User: How can a binder grip a surface that mixes charged and polar side chains with small hydrophobic patches? The target is an XRE family transcriptional regulator.

Target sequence: MTYIDPVKWQEAQQAIRQQMLAQPRGYQARLAEKLGRTPGFVHQLAKGLVPIPVEHLDTILESLGLEYDVTIRPKTSSPESQI

Starting binder: SKEIAERAGDHLIESARKFLEENPGLTEAEKQEFLNAVGDIGYFLDELIEQEPGEEELTIEDAIKEFEKIIEELKSEENKAFIRRELEIFKALQ

This is the structural model for those sequences.
Amino acid sequence: MTYIDPVKWQEAQQAIRQQMLAQPRGYQARLAEKLGRTPGFVHQLAKGLVPIPVEHLDTILESLGLEYDVTIRPKTSSPESQI
Amino acid sequence: SKEIAERAGDHLIESARKFLEENPGLTEAEKQEFLNAVGDIGYFLDELIEQEPGEEELTIEDAIKEFEKIIEELKSEENKAFIRRELEIFKALQ
């Protein structure tokens, strides 16, 4: 992989944050317990002050009833990556 | 009280974003300390906003104590100054 599109990841994070903010009261405290972090940490994630840590991504998505797939493939339109 | 906490919480997040942008020279430890402090206060203010009538009451005085506790625990003078300014704004909204 020679290029990662940061706009797609930022858009995905914003969608996750919107889902977190839509959850009923108590969600942030419950997620914090699952993550082994503080409720303040989860508050920061939901408000967008910190990026979503990759090591927590699966747990956060599970808490929202979401899943994701990742595909990594050669960028065939960019021969530079093959030199 | 709910209105006050809501306005203070919104100001806190907006100001925190600007503080991080304006202070790129913060060490990682200082940044983490700042984010922990902002997160703790923000969460407390959200609890004050969301409490139901008849629940164990969180008060404006409880919030002031939370601000003061966090200010005392902070090590960075820049981080302390930020939280002190937010506390003064919170008090002024009363």

Reply: The structures and binding changes here are all computed, not measured. In the binder's first helix, Ile13 meets target Lys47 and Ala16 meets target Leu49. Its second helix crosses target Pro39, His43, Gln44 and Val50, while binder Glu47 and Glu55 form salt bridges with target Arg25. Each trial compares one binder substitution with the parent sequence, the best design so far.

User: Does lysine in place of Tyr43 make the association less stable?

Reply: Yes, it is predicted to be far less stable. This second-helix tyrosine rests against target Pro39, and the lysine variant has no reliable docked arrangement. A flexible, charged chain probably covers proline poorly.

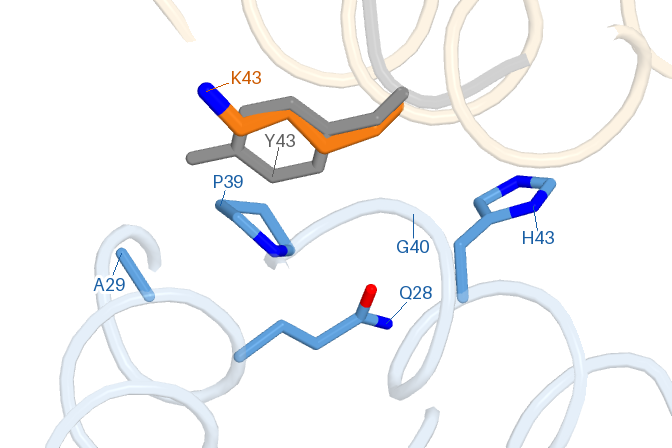
Lysine (orange) in place of binder Tyr43 (gray), with target residues including Pro39 and His43 in blue. The close-ups each come from a single predicted structure, whose polar contacts are dashed; only those that persist from model to model count as bonds in the text.

User: Does histidine in place of Gly39 enhance binding?

Reply: No, predicted binding drops sharply. This second-helix glycine grazes target Gly40, His43 and Gln44. With histidine the binder's placement is uncertain, perhaps because the ring has no room.

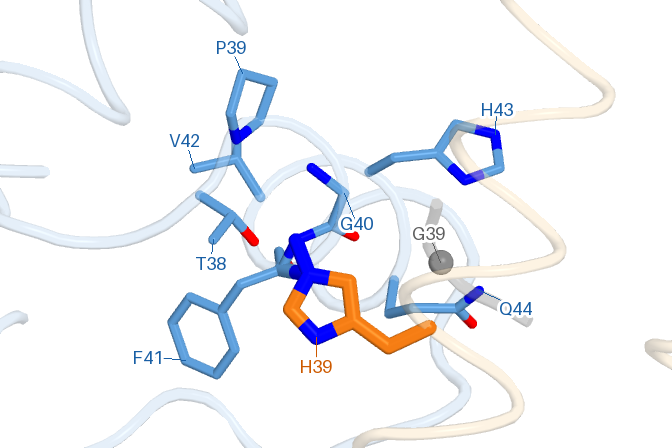
Histidine in place of Gly39, with target Gly40, His43 and Gln44.

User: Does glutamine in place of Tyr43 retain, exceed or fall short of the parent sequence's binding?

Reply: It falls far short in the prediction, with no dependable binding geometry. Glutamine is neutral, so losing the ring against target Pro39 seems costly even without added charge.

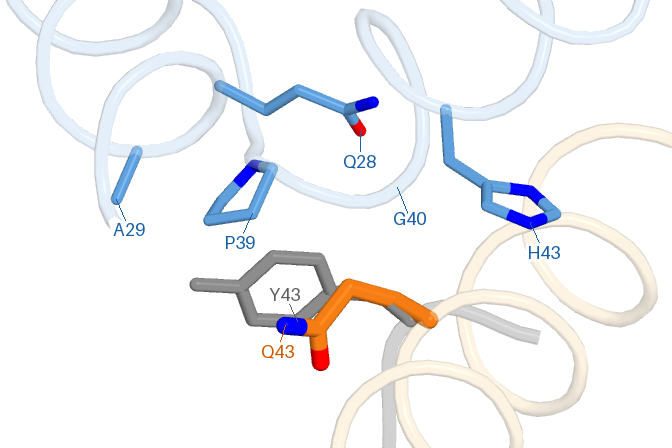
Glutamine in place of Tyr43, with target Pro39 and His43.

User: Imagine threonine in place of Gly39. How would affinity compare?

Reply: Predicted affinity is much lower. Glycine's close approach to target Gly40, His43 and Gln44 gives way to uncertain docking, suggesting that even a modest side chain crowds this spot.

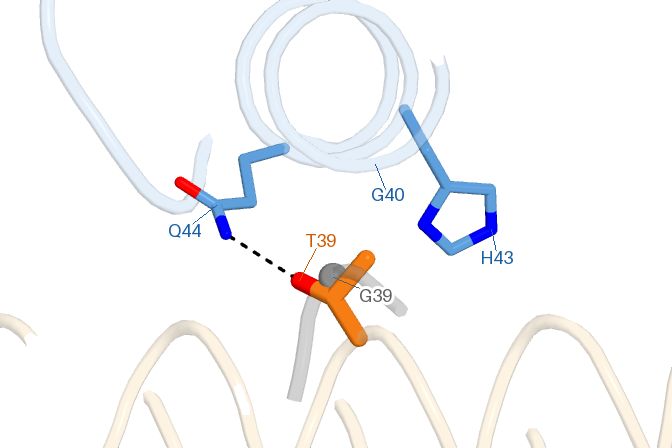
Threonine in place of Gly39, with target Gly40, His43 and Gln44.

User: What would you expect from glutamate in place of Asp46?

Reply: Probably no change in binding. The second-helix aspartate hydrogen-bonds to target His43, whereas the longer glutamate only brushes His43 and Lys47. That bond appears dispensable.

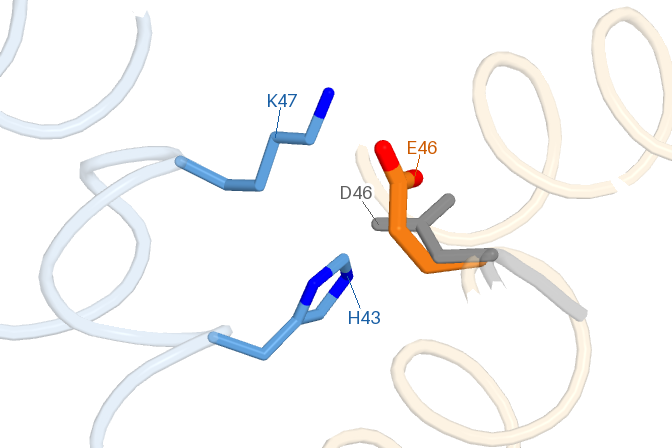
Glutamate in place of Asp46, with target His43 and Lys47.

User: Is phenylalanine in place of Tyr43 an improvement?

Reply: No, computed binding is neither better nor worse. The ring keeps target Pro39 and also meets target His43, which gains a hydrogen bond from the backbone of binder Gly42. Tyrosine's hydroxyl seems unnecessary.

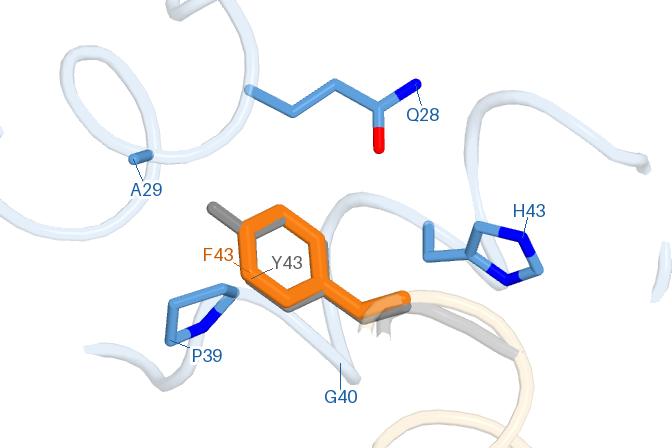
Phenylalanine in place of Tyr43, with target Pro39 and His43.

User: Does phenylalanine in place of Gly42 destabilize the association?

Reply: Yes, the modelled association is much less stable. This second-helix glycine just reaches target His43, and the variant cannot be placed reliably. The ring plausibly holds the helices apart.

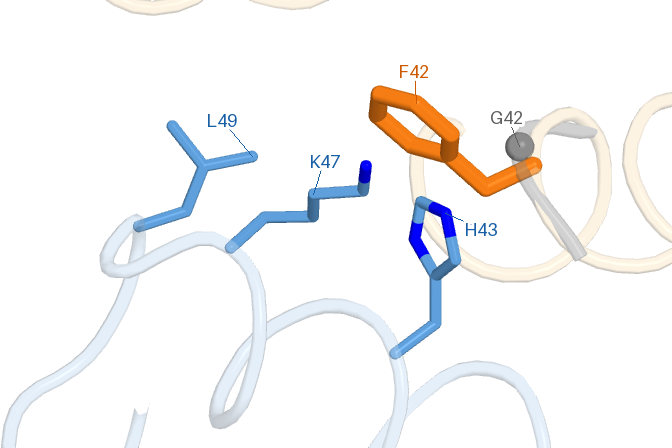
Phenylalanine in place of Gly42, laid onto the earlier design's pose, with target His43, Lys47 and Leu49.

User: Does tryptophan in place of Ala16 enhance binding?

Reply: No, it greatly reduces predicted binding. Alanine's methyl sits against target Leu49, while tryptophan yields no convincing complex. Though also hydrophobic, it is probably too large.

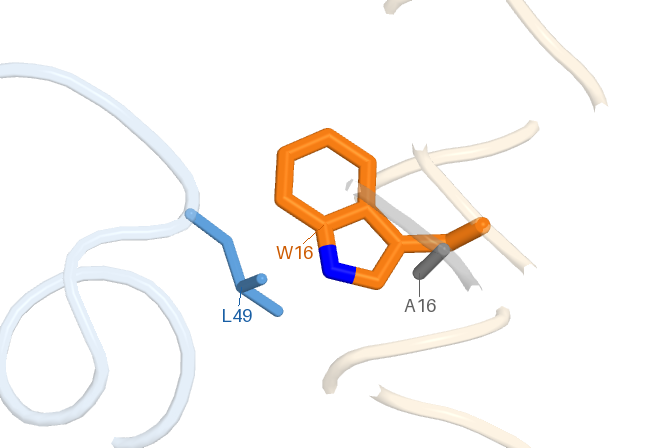
Tryptophan in place of Ala16, with target Leu49.

User: Does serine in place of Asp40 match, exceed or fall short of the parent sequence?

Reply: It roughly matches it in predicted binding. The second-helix aspartate skims target Thr38 and Gly40, and serine skims only Gly40, so little seems to be lost.

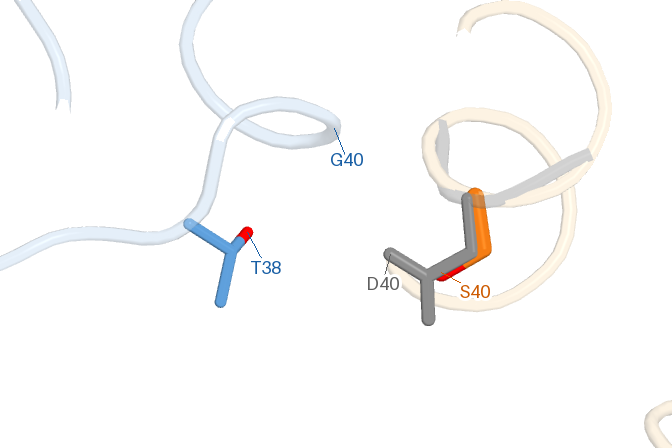
Serine in place of Asp40, with target Thr38 and Gly40.

User: Suppose the only difference is alanine in place of Glu50. How does affinity compare?

Reply: Expected affinity is comparable. This second-helix position still lies against target Arg25 but loses its backbone hydrogen bond to it. The backbone of binder Gly42 gains one to target His43, possibly compensating.

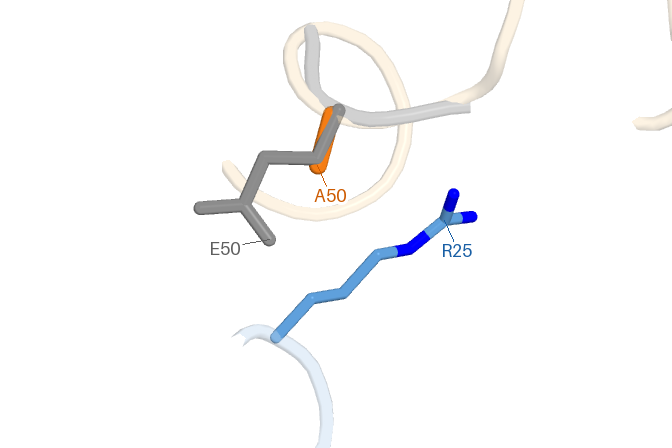
Alanine in place of Glu50, with target Arg25.

User: What should methionine in place of Tyr43 do to binding strength?

Reply: It is predicted to weaken it, less severely than lysine or glutamine, though docking is again uncertain. A hydrophobic chain may partly replace the ring against target Pro39.

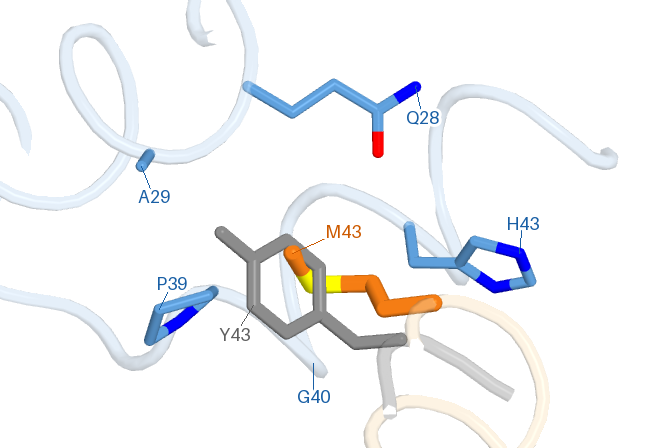
Methionine in place of Tyr43, with target Pro39 and His43.

User: Does serine in place of Asn36 improve binding?

Reply: No, predicted binding is about level. The second-helix asparagine has only a glancing contact with target Gln44, and serine has no lasting one. The starting binder remains the parent sequence.

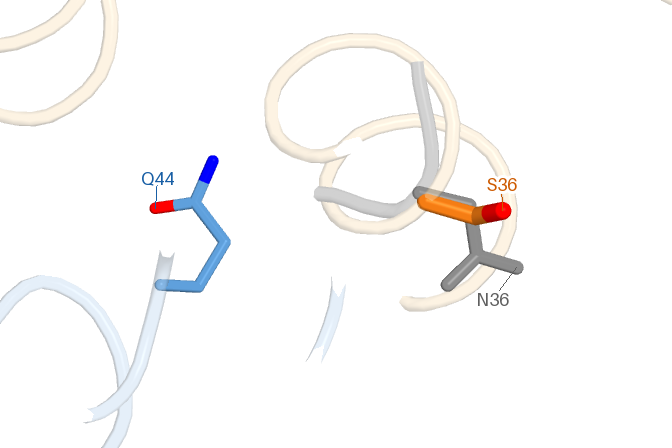
Serine in place of Asn36, with target Gln44.

User: Does alanine in place of Ile49 make the complex less stable?

Reply: No, it is predicted to become more stable, and alanine joins the parent sequence. Neither residue at this second-helix position steadily touches the target, and binder Glu50 loses its packing against target Arg25. The contacts do not explain the gain.

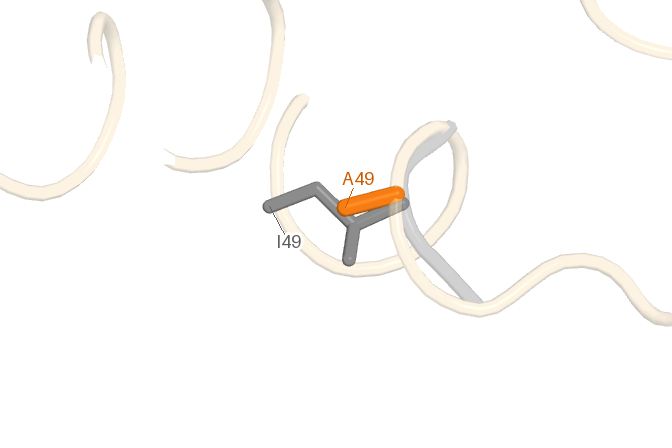
Alanine in place of Ile49, with no target residue close enough to draw.

User: Does leucine in place of Gly42 enhance binding?

Reply: No, computed binding falls steeply. In the current parent sequence, the glycine backbone hydrogen-bonds to target His43; with leucine, no trustworthy arrangement emerges. As with phenylalanine, bulk likely prevents a close approach.

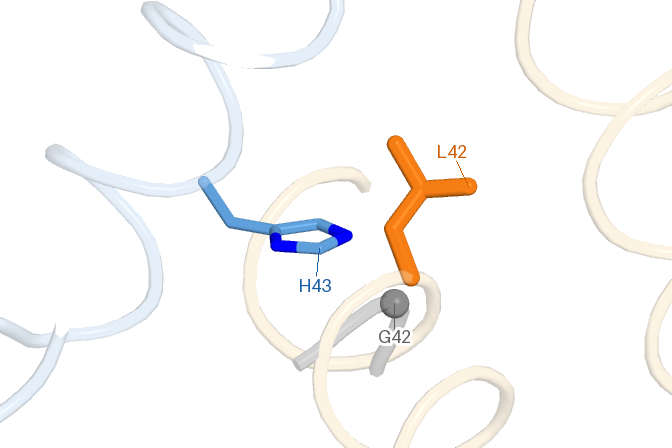
Leucine in place of Gly42, with target His43.

User: Does methionine in place of Leu35 retain, exceed or fall short of the parent sequence's binding?

Reply: It is predicted to fall short. This second-helix position keeps its backbone hydrogen bond to target Gln44, but the side chain trades target Val50 for Leu49. Branched leucine may fit this hydrophobic patch better.

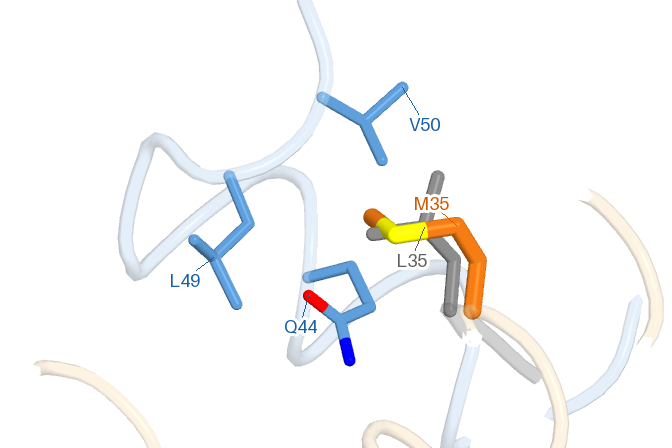
Methionine in place of Leu35, with target Gln44, Leu49 and Val50.

User: Picture lysine in place of Arg17. How would affinity compare?

Reply: Modelled affinity is higher, so the substitution is carried forward. The first-helix arginine only brushes target Lys47, Gly48 and Leu49. Lysine hydrogen-bonds to the backbone of target Lys47 and lies against Leu49. Both are positive, so shape probably makes the difference.

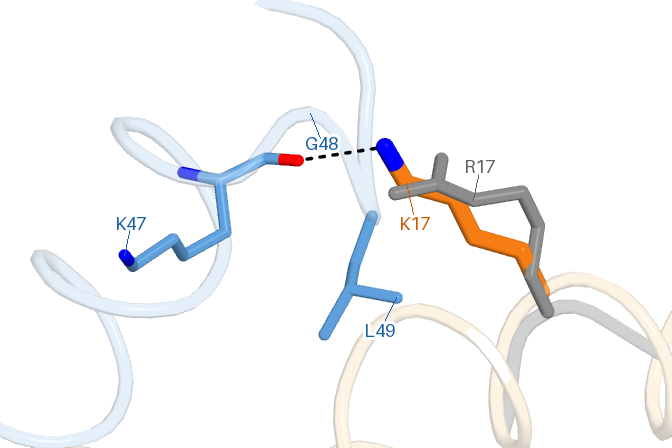
Lysine in place of Arg17, with target Lys47, Gly48 and Leu49.

User: What, if anything, should methionine in place of Leu26 do?

Reply: Probably nothing, as predicted binding is about the same. Neither side chain at this loop position makes a persistent target contact, and leucine stays.

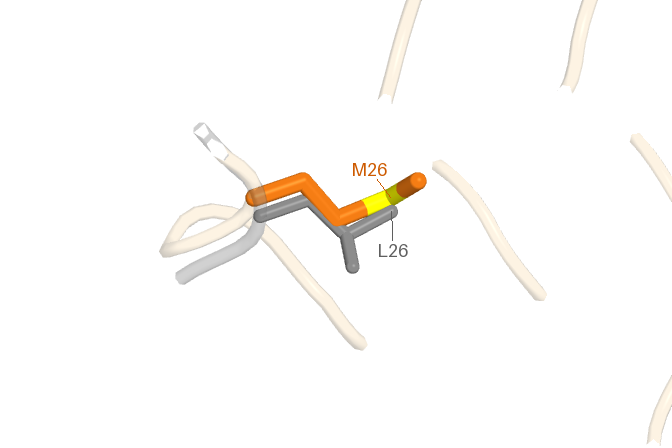
Methionine in place of Leu26, with no target residue close enough to draw.

User: Is glutamine in place of Asp46 an improvement?

Reply: Yes, predicted binding improves, and glutamine is kept. Where aspartate hydrogen-bonds to target His43, glutamine rests against that ring and hydrogen-bonds to target Gln28, although binder Lys17 loses its contact with target Leu49. Similarly long glutamate brings no gain in an earlier parent sequence, so the neutral amide may matter beyond reach alone.

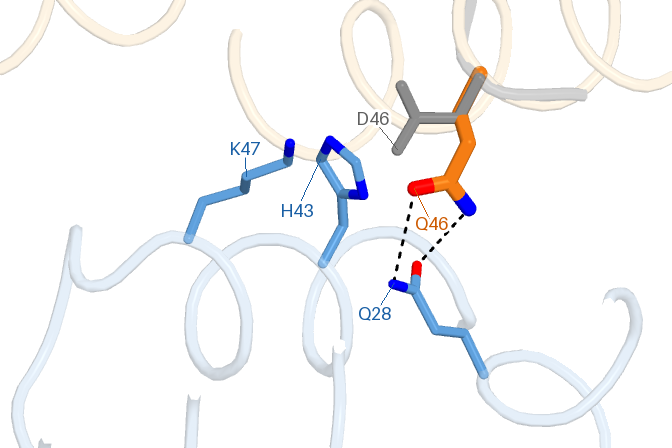
Glutamine in place of Asp46, with target Gln28, His43 and Lys47.

User: Which design is best overall?

Reply: The one with alanine in place of Ile49, lysine in place of Arg17 and glutamine in place of Asp46. It is predicted to bind far better than the starting binder, with a confidently modelled interface.

Final sequence: SKEIAERAGDHLIESAKKFLEENPGLTEAEKQEFLNAVGDIGYFLQELAEQEPGEEELTIEDAIKEFEKIIEELKSEENKAFIRRELEIFKALQ

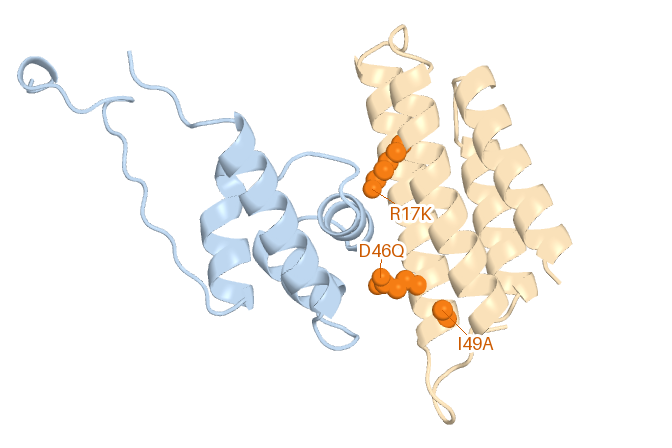
The final complex, with the target pale blue, the binder pale orange and the substituted side chains as orange spheres.

User: What does this target want from a binder?

Reply: The predictions favor a closely fitting second helix, with glycine at binder positions 39 and 42 and an aromatic ring at 43 against target Pro39 and His43. Hydrophobic binder residues Leu35, Val38 and Ile13 cover target Val50, Leu49 and Lys47, respectively.

They also favor binder Lys17 bonding to the backbone of target Lys47, binder Gln46 bonding to target Gln28 and, for unclear reasons, binder Ala49. Acidic Glu47 and Glu55 on the binder pair with target Arg25, though no trial tests them.

On the binder, the predictions argue against enlarging either glycine, putting a bulky ring at position 16, replacing Leu35 with methionine, or giving up the aromatic ring at position 43.